# Fitting a nanobody to nucleoside 2-deoxyribosyltransferase

How does a binder grip a surface where small, greasy side chains sit beside charged ones and exposed backbone? It has to cover the hydrophobic parts without leaving polar groups buried and unpaired. That is the problem posed by this site, formed by helix, loop and strand, on nucleoside 2-deoxyribosyltransferase from Alphaproteobacteria.

The target: MRIYLSGPISGASCEEIADWRMQAAAMLPAGVDVYDPASSPYDAELASDVPKTPSAALARLMHGRLVVDRNKHIIQSSDVMLANFLHSDRASIGSIGEIFWANAFRIPIVIVREQSGNVHDHAMLNAIASVVTSSLEGGCEAALNILGTDARVGGHG

The starting nanobody: DVQLVESGGGLVQPGGSLRLSCAYSGSTSTLLAMDWYRQAPGKERELVAGIPAVFPDSADSTNYADSVKGRFTISRDSAKNTVYLQMNSLKPEDTAVYYCNARYWDGFRTYNYWGQGTQVTVSS

A model of the two together, with the target as the first chain:
Amino acid sequence: MRIYLSGPISGASCEEIADWRMQAAAMLPAGVDVYDPASSPYDAELASDVPKTPSAALARLMHGRLVVDRNKHIIQSSDVMLANFLHSDRASIGSIGEIFWANAFRIPIVIVREQSGNVHDHAMLNAIASVVTSSLEGGCEAALNILGTDARVGGHG
Amino acid sequence: DVQLVESGGGLVQPGGSLRLSCAYSGSTSTLLAMDWYRQAPGKERELVAGIPAVFPDSADSTNYADSVKGRFTISRDSAKNTVYLQMNSLKPEDTAVYYCNARYWDGFRTYNYWGQGTQVTVSS
Repeated sequence: MRIYLSGPISGASCEEIADWRMQAAAMLPAGVDVYDPASSPYDAELASDVPKTPSAALARLMHGRLVVDRNKHIIQSSDVMLANFLHSDRASIGSIGEIFWANAFRIPIVIVREQSGNVHDHAMLNAIASVVTSSLEGGCEAALNILGTDARVGGHG
Repeated sequence: DVQLVESGGGLVQPGGSLRLSCAYSGSTSTLLAMDWYRQAPGKERELVAGIPAVFPDSADSTNYADSVKGRFTISRDSAKNTVYLQMNSLKPEDTAVYYCNARYWDGFRTYNYWGQGTQVTVSS
């Protein structure tokens, strides 16, 4: 069973991007595979020394498209999306796009955000979410409930 | 690769105690948590207890299955790379193979490493 982690990366520090994702991964039990493409080694590989075979210009043009196609594929193979917007004061176009892919693929979506004042508190997102929660722990619990597992949020954050 | 070795299983009478140990090797990936699971014959593997390895001051908490809460205690000695399960007031229902699990994060996904298991038998 696979949970896909979605959330803002633009305007956040590397530590902020990785911190909640690592906390979520730590809370989820061993029987659940957690995917976080925001920190993907594949993206680092594409951004590093381009293999001598392809031109650097072509690799840069294809980088964004490759990320989009990869993430769409991983989402399509996932069982639940956990979208975390806690502490986000800017709309995340990337995460919103991923949510609508999950909706189109009929993948349940758990949204984690503050009860009020979050820019992602939007009628369209509220309408397609299976659950909206106000804590990361609550989001992980909701994702496990959707997967039909009785395992508690384990592994701790 | 991470390797895990459980020990401390055996035969014990109801009401007895055992202490399980799991020695783990290091990794370049981030250790997220150490867990004990158990599997009775014909049943699915279930979480018994878990202890986090990250965020120990702010988000650190142990977790127990309801059936063992108050009887079992998980602990970790990071200096020895060992996790323990102290099992008190043992019941016949606790009879199972006990597995150690280490959950790692490589920056992209979670990875789980399992020991071979140690048998615990509680019988009168």

Every structure and binding effect here comes from computation, with nothing measured. Numbering is sequential along each chain, not by an antibody scheme. Replacements are always in the nanobody, and each mutant is compared with the baseline, the best design so far.

## 1. Asp35Ala/Val54Met

Is this pair harmful or helpful? Asp35 in CDR1 has no steady target contact, and Val54 in CDR2 grazes the target's Ala26 and Gly157.

Neither: the prediction is roughly neutral, and the baseline stays. Ala35 makes no steady contact either. The longer Met54 reaches the target's Met22, with no evident net benefit.

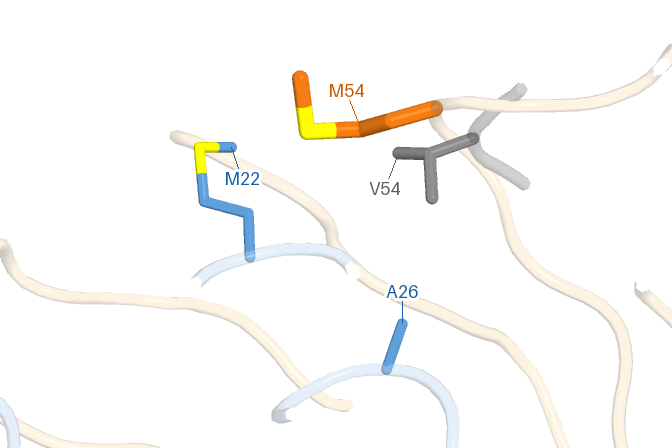
Val54Met near target Met22 and Ala26, with the old side chain gray, the new one orange and target residues blue. Each close-up shows one of several predicted models, with close polar atoms joined by dashes; a bond that most other predictions lack is treated as absent in the text.

## 2. Pro52Ile

How does affinity respond to replacing CDR2's Pro52, which rests against the target's His156?

Predicted affinity rises, and Ile52 is kept. It only brushes the target's Ala26 and Gly155, but Val54 now meets target Met22 as Thr30 leaves it, and Phe108 meets target Arg70. Removing proline's rigid ring may let the loops settle differently.

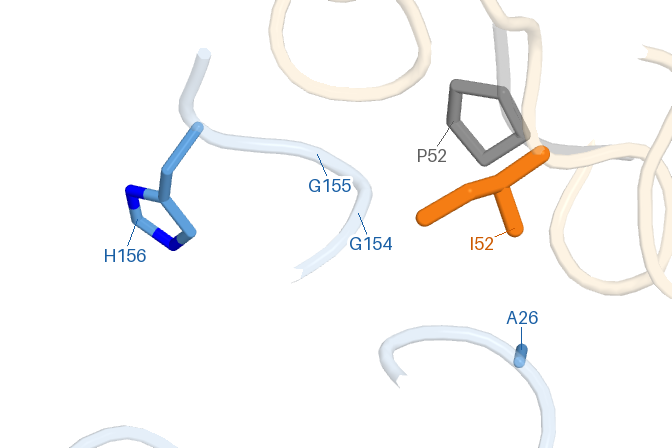
Pro52Ile with target Ala26, Gly155 and His156.

## 3. Ile52Thr/Trp105Thr/Gly107Tyr

Does this trio give the target a stronger partner? Ile52 has only light contacts. In CDR3, Trp105 lies against target Ala25 and Asp36, and Gly107 shares a backbone hydrogen bond with target Ser40.

No, a far weaker one is predicted, with no reliable binding pose. Losing the large indole or crowding the glycine position could be responsible, but the effects cannot be separated.

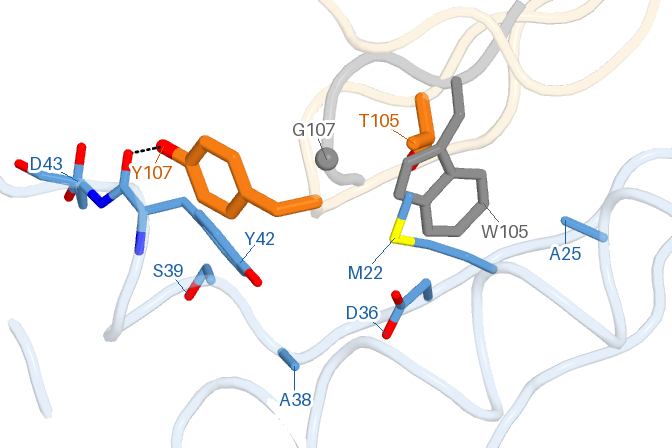
Gly107Tyr and Trp105Thr near target Met22, Ala25, Asp36 and Ser39.

## 4. Thr110Ser/Asn112Asp

Do these CDR3 replacements help or harm? Thr110 touches target Ala25 and Val34 and hydrogen-bonds to the Val34 backbone. Asn112 touches target Ala30 and bonds to its backbone.

They help in the prediction, and both carry forward. Ser110 retains a hydroxyl and the Val34 bonds. Asp112 stays against Ala30 but bonds to the target's Gly31 backbone, plausibly because a carboxylate suits a backbone NH. Ile52 also gains target Met27, and Thr30 regains Met22.

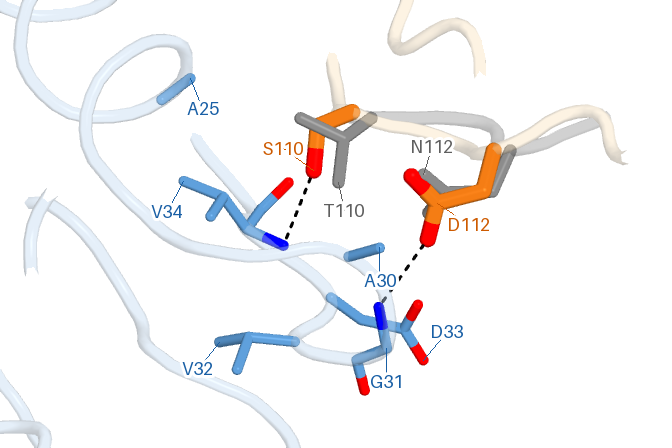
Thr110Ser and Asn112Asp beside target Ala30, Gly31 and Val34.

## 5. Asn101Ser

What happens to affinity when Asn101, a CDR3 residue just skimming target Ala30, becomes serine?

Predicted affinity rises, so Ser101 joins the baseline. It skims Ala30 too, leaving the gain unexplained by contacts.

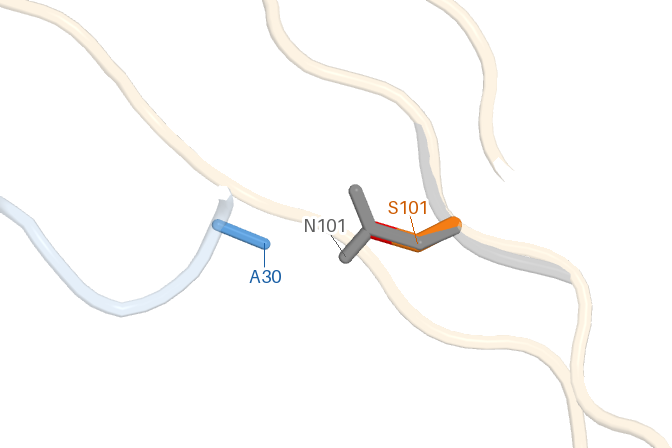
Asn101Ser next to target Ala30.

## 6. Trp105Phe/Ser110Thr

Is this mutant a stronger partner? Trp105 now spans target Met22, Ala25, Val34 and Asp36, while Ser110 bonds to the Val34 backbone.

No, an equivalent one is predicted, and the baseline stands. Phe105 covers just Asp36 and Ser39 on the target, while Thr110 keeps the bonds and adds packing against Val34. A smaller ring may suffice, or the replacements may offset each other.

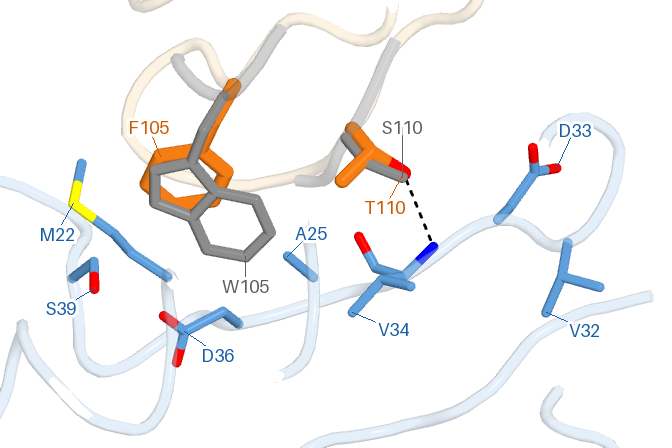
Trp105Phe and Ser110Thr with target Met22, Ala25, Val34, Asp36 and Ser39.

## 7. Val54Thr/Phe55Asn/Arg103Gln

Is this combination harmful or helpful? In CDR2, Val54 lightly touches target Met22 and Ala26, and Phe55 leans on Gln23. CDR3's Arg103 hydrogen-bonds to the target backbone at Ala25, Leu28, Pro29 and Val32.

It is predicted to be very harmful, leaving no dependable pose. Shorter, neutral glutamine probably cannot reproduce arginine's network, though the more polar CDR2 may also contribute.

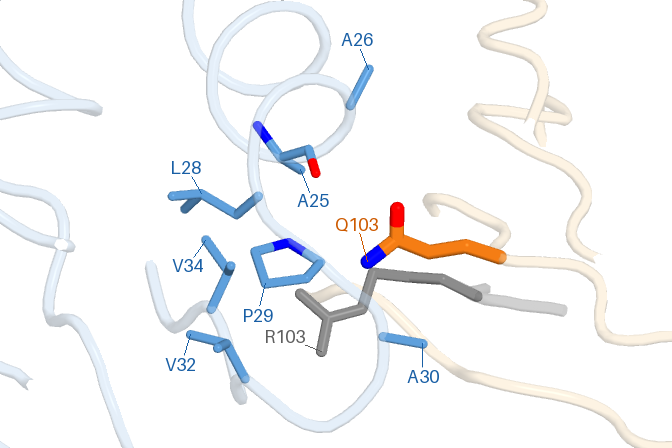
Arg103Gln among target Ala25, Leu28, Pro29 and Val32.

## 8. Gly107Ala/Arg109Ser

Which way does affinity move with this pair? Gly107 bonds to the backbone of target Ser40. Arg109, also in CDR3, forms a salt bridge with target Asp33 and both touches and hydrogen-bonds to Tyr35.

Predicted affinity falls, and the pair is dropped. Ala107 loses the backbone bond, Ser109 keeps only the Tyr35 packing, and Phe108 comes away from target Arg70 and Ile74. The missing polar links are a likely cost.

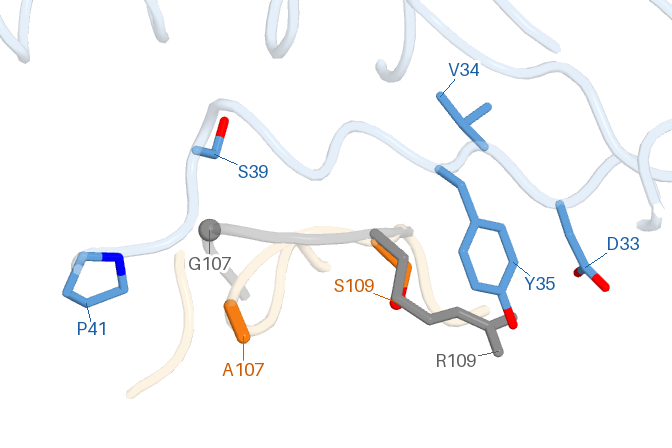
Arg109Ser and Gly107Ala near target Asp33, Tyr35 and Ser39.

## 9. Ala53Leu/Phe55Thr/Phe108Arg

Does this trio make a stronger partner? CDR2's Ala53 has no steady contact, and Phe55 leans on target Gln23. CDR3's Phe108 nestles against target Tyr35, Pro37, Arg70 and Ile74, sharing a backbone bond with Asp36.

Yes, a stronger one is predicted, and all three are adopted. Leu53 makes no steady contact, Thr55 grazes Gln23, and Arg108 keeps just the backbone bond. Gly107's bond and Arg109's salt bridge also go. Perhaps CDR2 seats better, since Val54 gains target Met22 and Gln23 and Ile52 gains Arg152, but no single replacement can be credited.

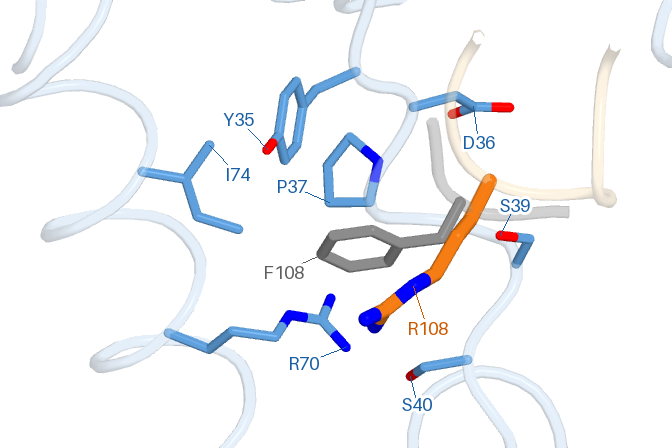
Phe108Arg with target Tyr35, Asp36, Pro37, Arg70 and Ile74.

## 10. Ser58Gly/Ser110Thr

Will this pair harm or help? Ser58 in CDR2 has no steady contact, while Ser110 touches target Val34 and bonds to its backbone.

The prediction is that it helps, making this the baseline. Gly58 just brushes target Ile17, and Thr110 repeats serine's contacts. Glycine's flexibility or threonine's preference for extended backbone might matter, but the contacts offer little explanation.

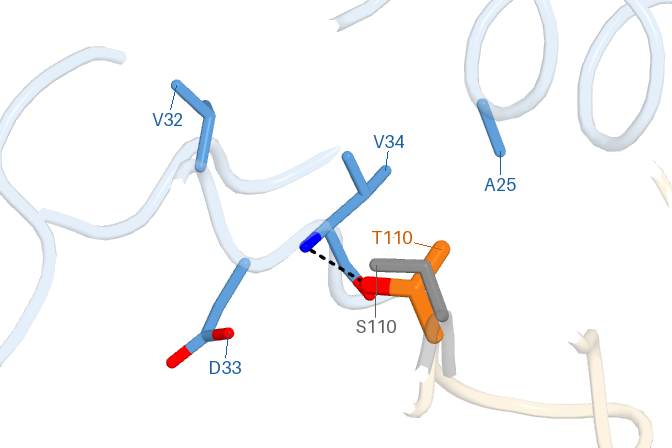
Ser110Thr beside target Ala25, Asp33 and Val34.

## 11. Arg103Met

How does affinity change when methionine replaces Arg103, still bonded to the target backbone at Ala25, Leu28, Pro29 and Val32?

Predicted affinity falls steeply, and no credible pose emerges. This lone replacement isolates the position. Methionine is long and flexible but has no side-chain hydrogen-bond donor, suggesting that the target's backbone carbonyls need arginine's guanidinium group.

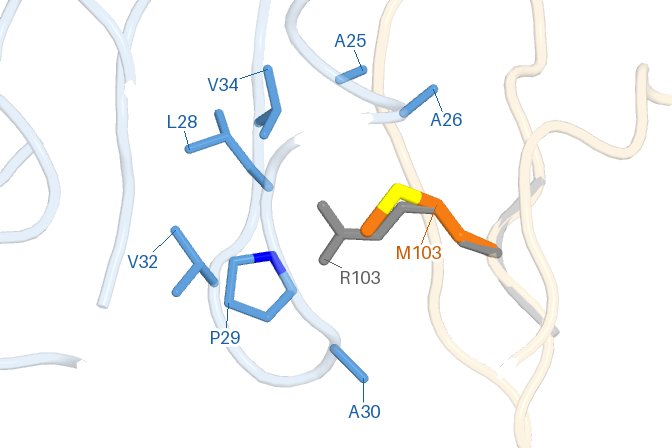
Arg103Met laid onto the earlier design's pose, near target Ala25, Leu28, Pro29 and Val32.

## 12. Gly58Arg/Thr110Val

Does the target get a stronger partner here? Gly58 sits lightly by target Ile17, and Thr110 bonds to Val34 through both backbone and side chain.

No, a weaker one is predicted, so the baseline holds. Arg58 gains a salt bridge with target Glu15. Val110 touches Asp33 and Val34 but loses the hydrogen bonds, and Arg109 loses its bond to target Tyr35. Valine has threonine's shape without its hydroxyl, which is the likelier cause, though not isolated.

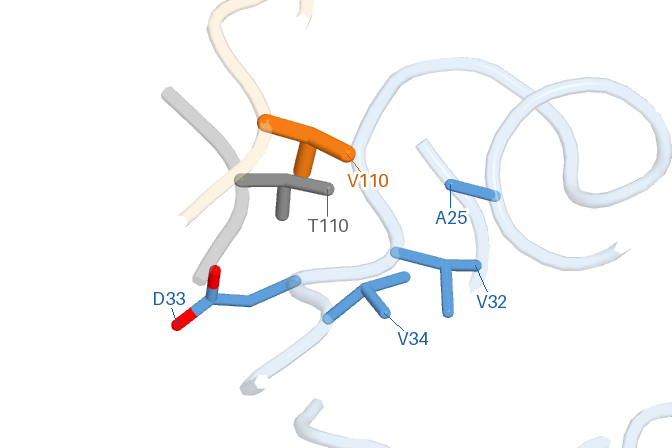
Thr110Val beside target Asp33 and Val34.

## 13. Asp35Trp/Gly50Glu/Ile52Tyr

Are these larger side chains helpful or harmful? Asp35 now forms a salt bridge with target Arg152, CDR2's Gly50 has no steady contact, and Ile52 fits against target Ala26, Met27 and Arg152.

They are very harmful in the prediction, and the pose shifts. Trp35 lands on target Ala30 and Tyr52 on Pro29, while Glu50 finds no steady partner. The salt bridge disappears, and Val54 leaves target Met22 and Gln23. Added bulk probably pushes the nanobody out of position.

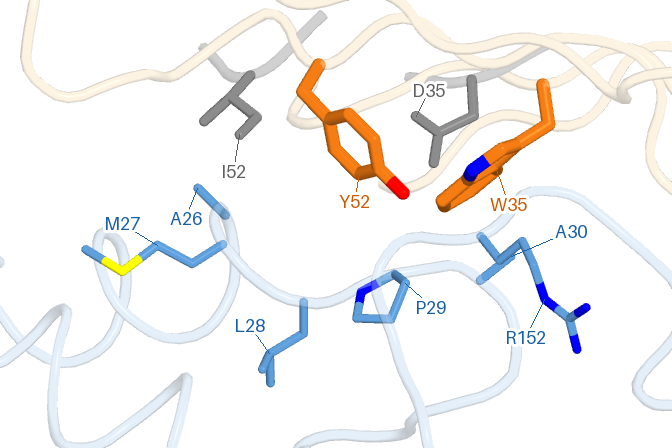
Ile52Tyr and Asp35Trp near target Ala26, Met27, Pro29, Ala30 and Arg152.

## 14. Val54Asn/Arg103Trp/Trp105Phe

What does this trio do to affinity? Val54 contacts target Met22 and Gln23, Arg103 holds its backbone network, and Trp105 covers target Met22, Ala25, Val34 and Asp36.

Predicted affinity drops sharply, with no trustworthy pose. Phe105 was tolerated in mutant 6, so suspicion falls mainly on Trp103, whose rigid ring is a poor substitute for a guanidinium. Polar Asn54 may add to the loss.

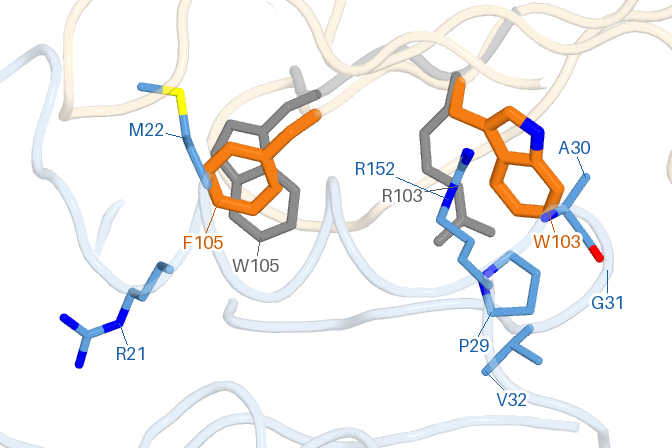
Arg103Trp and Trp105Phe laid onto the earlier design's pose, near target Met22, Pro29 and Val32.

## 15. Arg103Glu/Gly107Pro

Is this pair the way to a stronger partner? Arg103 bonds to the target's backbone, while Gly107 now only grazes target Asp36, Ser39, Ser40 and Pro41.

No, a much weaker one is predicted, again without a convincing pose. Glutamate would face carbonyl oxygens with a negative charge and no donor, and proline may distort the loop.

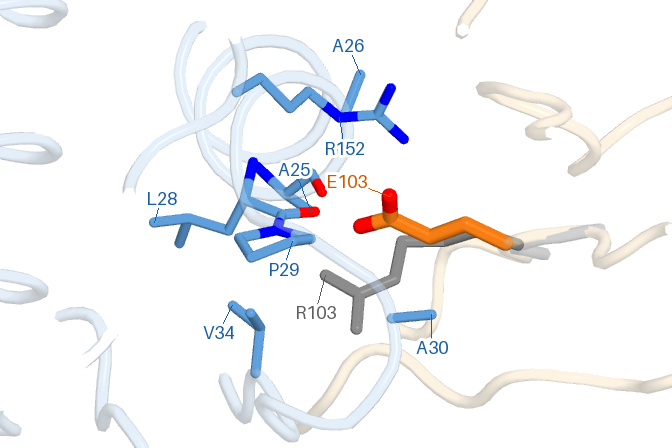
Arg103Glu laid onto the earlier design's pose, near target Ala25, Leu28 and Pro29.

## What the target wants

The best design is mutant 10, predicted to bind far better than the start, with a confidently modelled interface. It carries Pro52Ile/Ala53Leu/Phe55Thr/Ser58Gly/Asn101Ser/Phe108Arg/Asn112Asp, with position 110 back at threonine.

Its sequence: DVQLVESGGGLVQPGGSLRLSCAYSGSTSTLLAMDWYRQAPGKERELVAGIILVTPDGADSTNYADSVKGRFTISRDSAKNTVYLQMNSLKPEDTAVYYCSARYWDGRRTYDYWGQGTQVTVSS

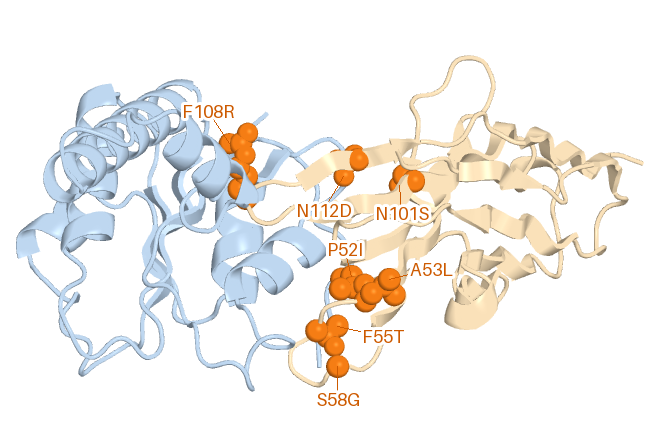
The final complex, with the target pale blue, the nanobody pale orange and side chains that differ from the start as orange spheres.

The predictions favor a nanobody that satisfies this target's exposed backbone. Arg103 is the clearest requirement, as every mutant lacking it loses a reliable pose. Position 110 appears to want serine or threonine for the target's Val34 backbone. Arg109 bonds to target Tyr35 and Asp112 to Gly31, though neither was changed alone.

Around these polar contacts, the predictions favor an aromatic ring at 105 and modest hydrophobic side chains at 52 and 54, joining Leu32 over the target helix from Met22 to Met27. Positions 55 and 108 need not be aromatic, and serine is preferred to asparagine at 101.

They argue against replacing Arg103 and, less firmly because the changes came in groups, against removing the hydroxyl at 110, replacing Gly107, or adding bulk at 35, 50 and 52 together.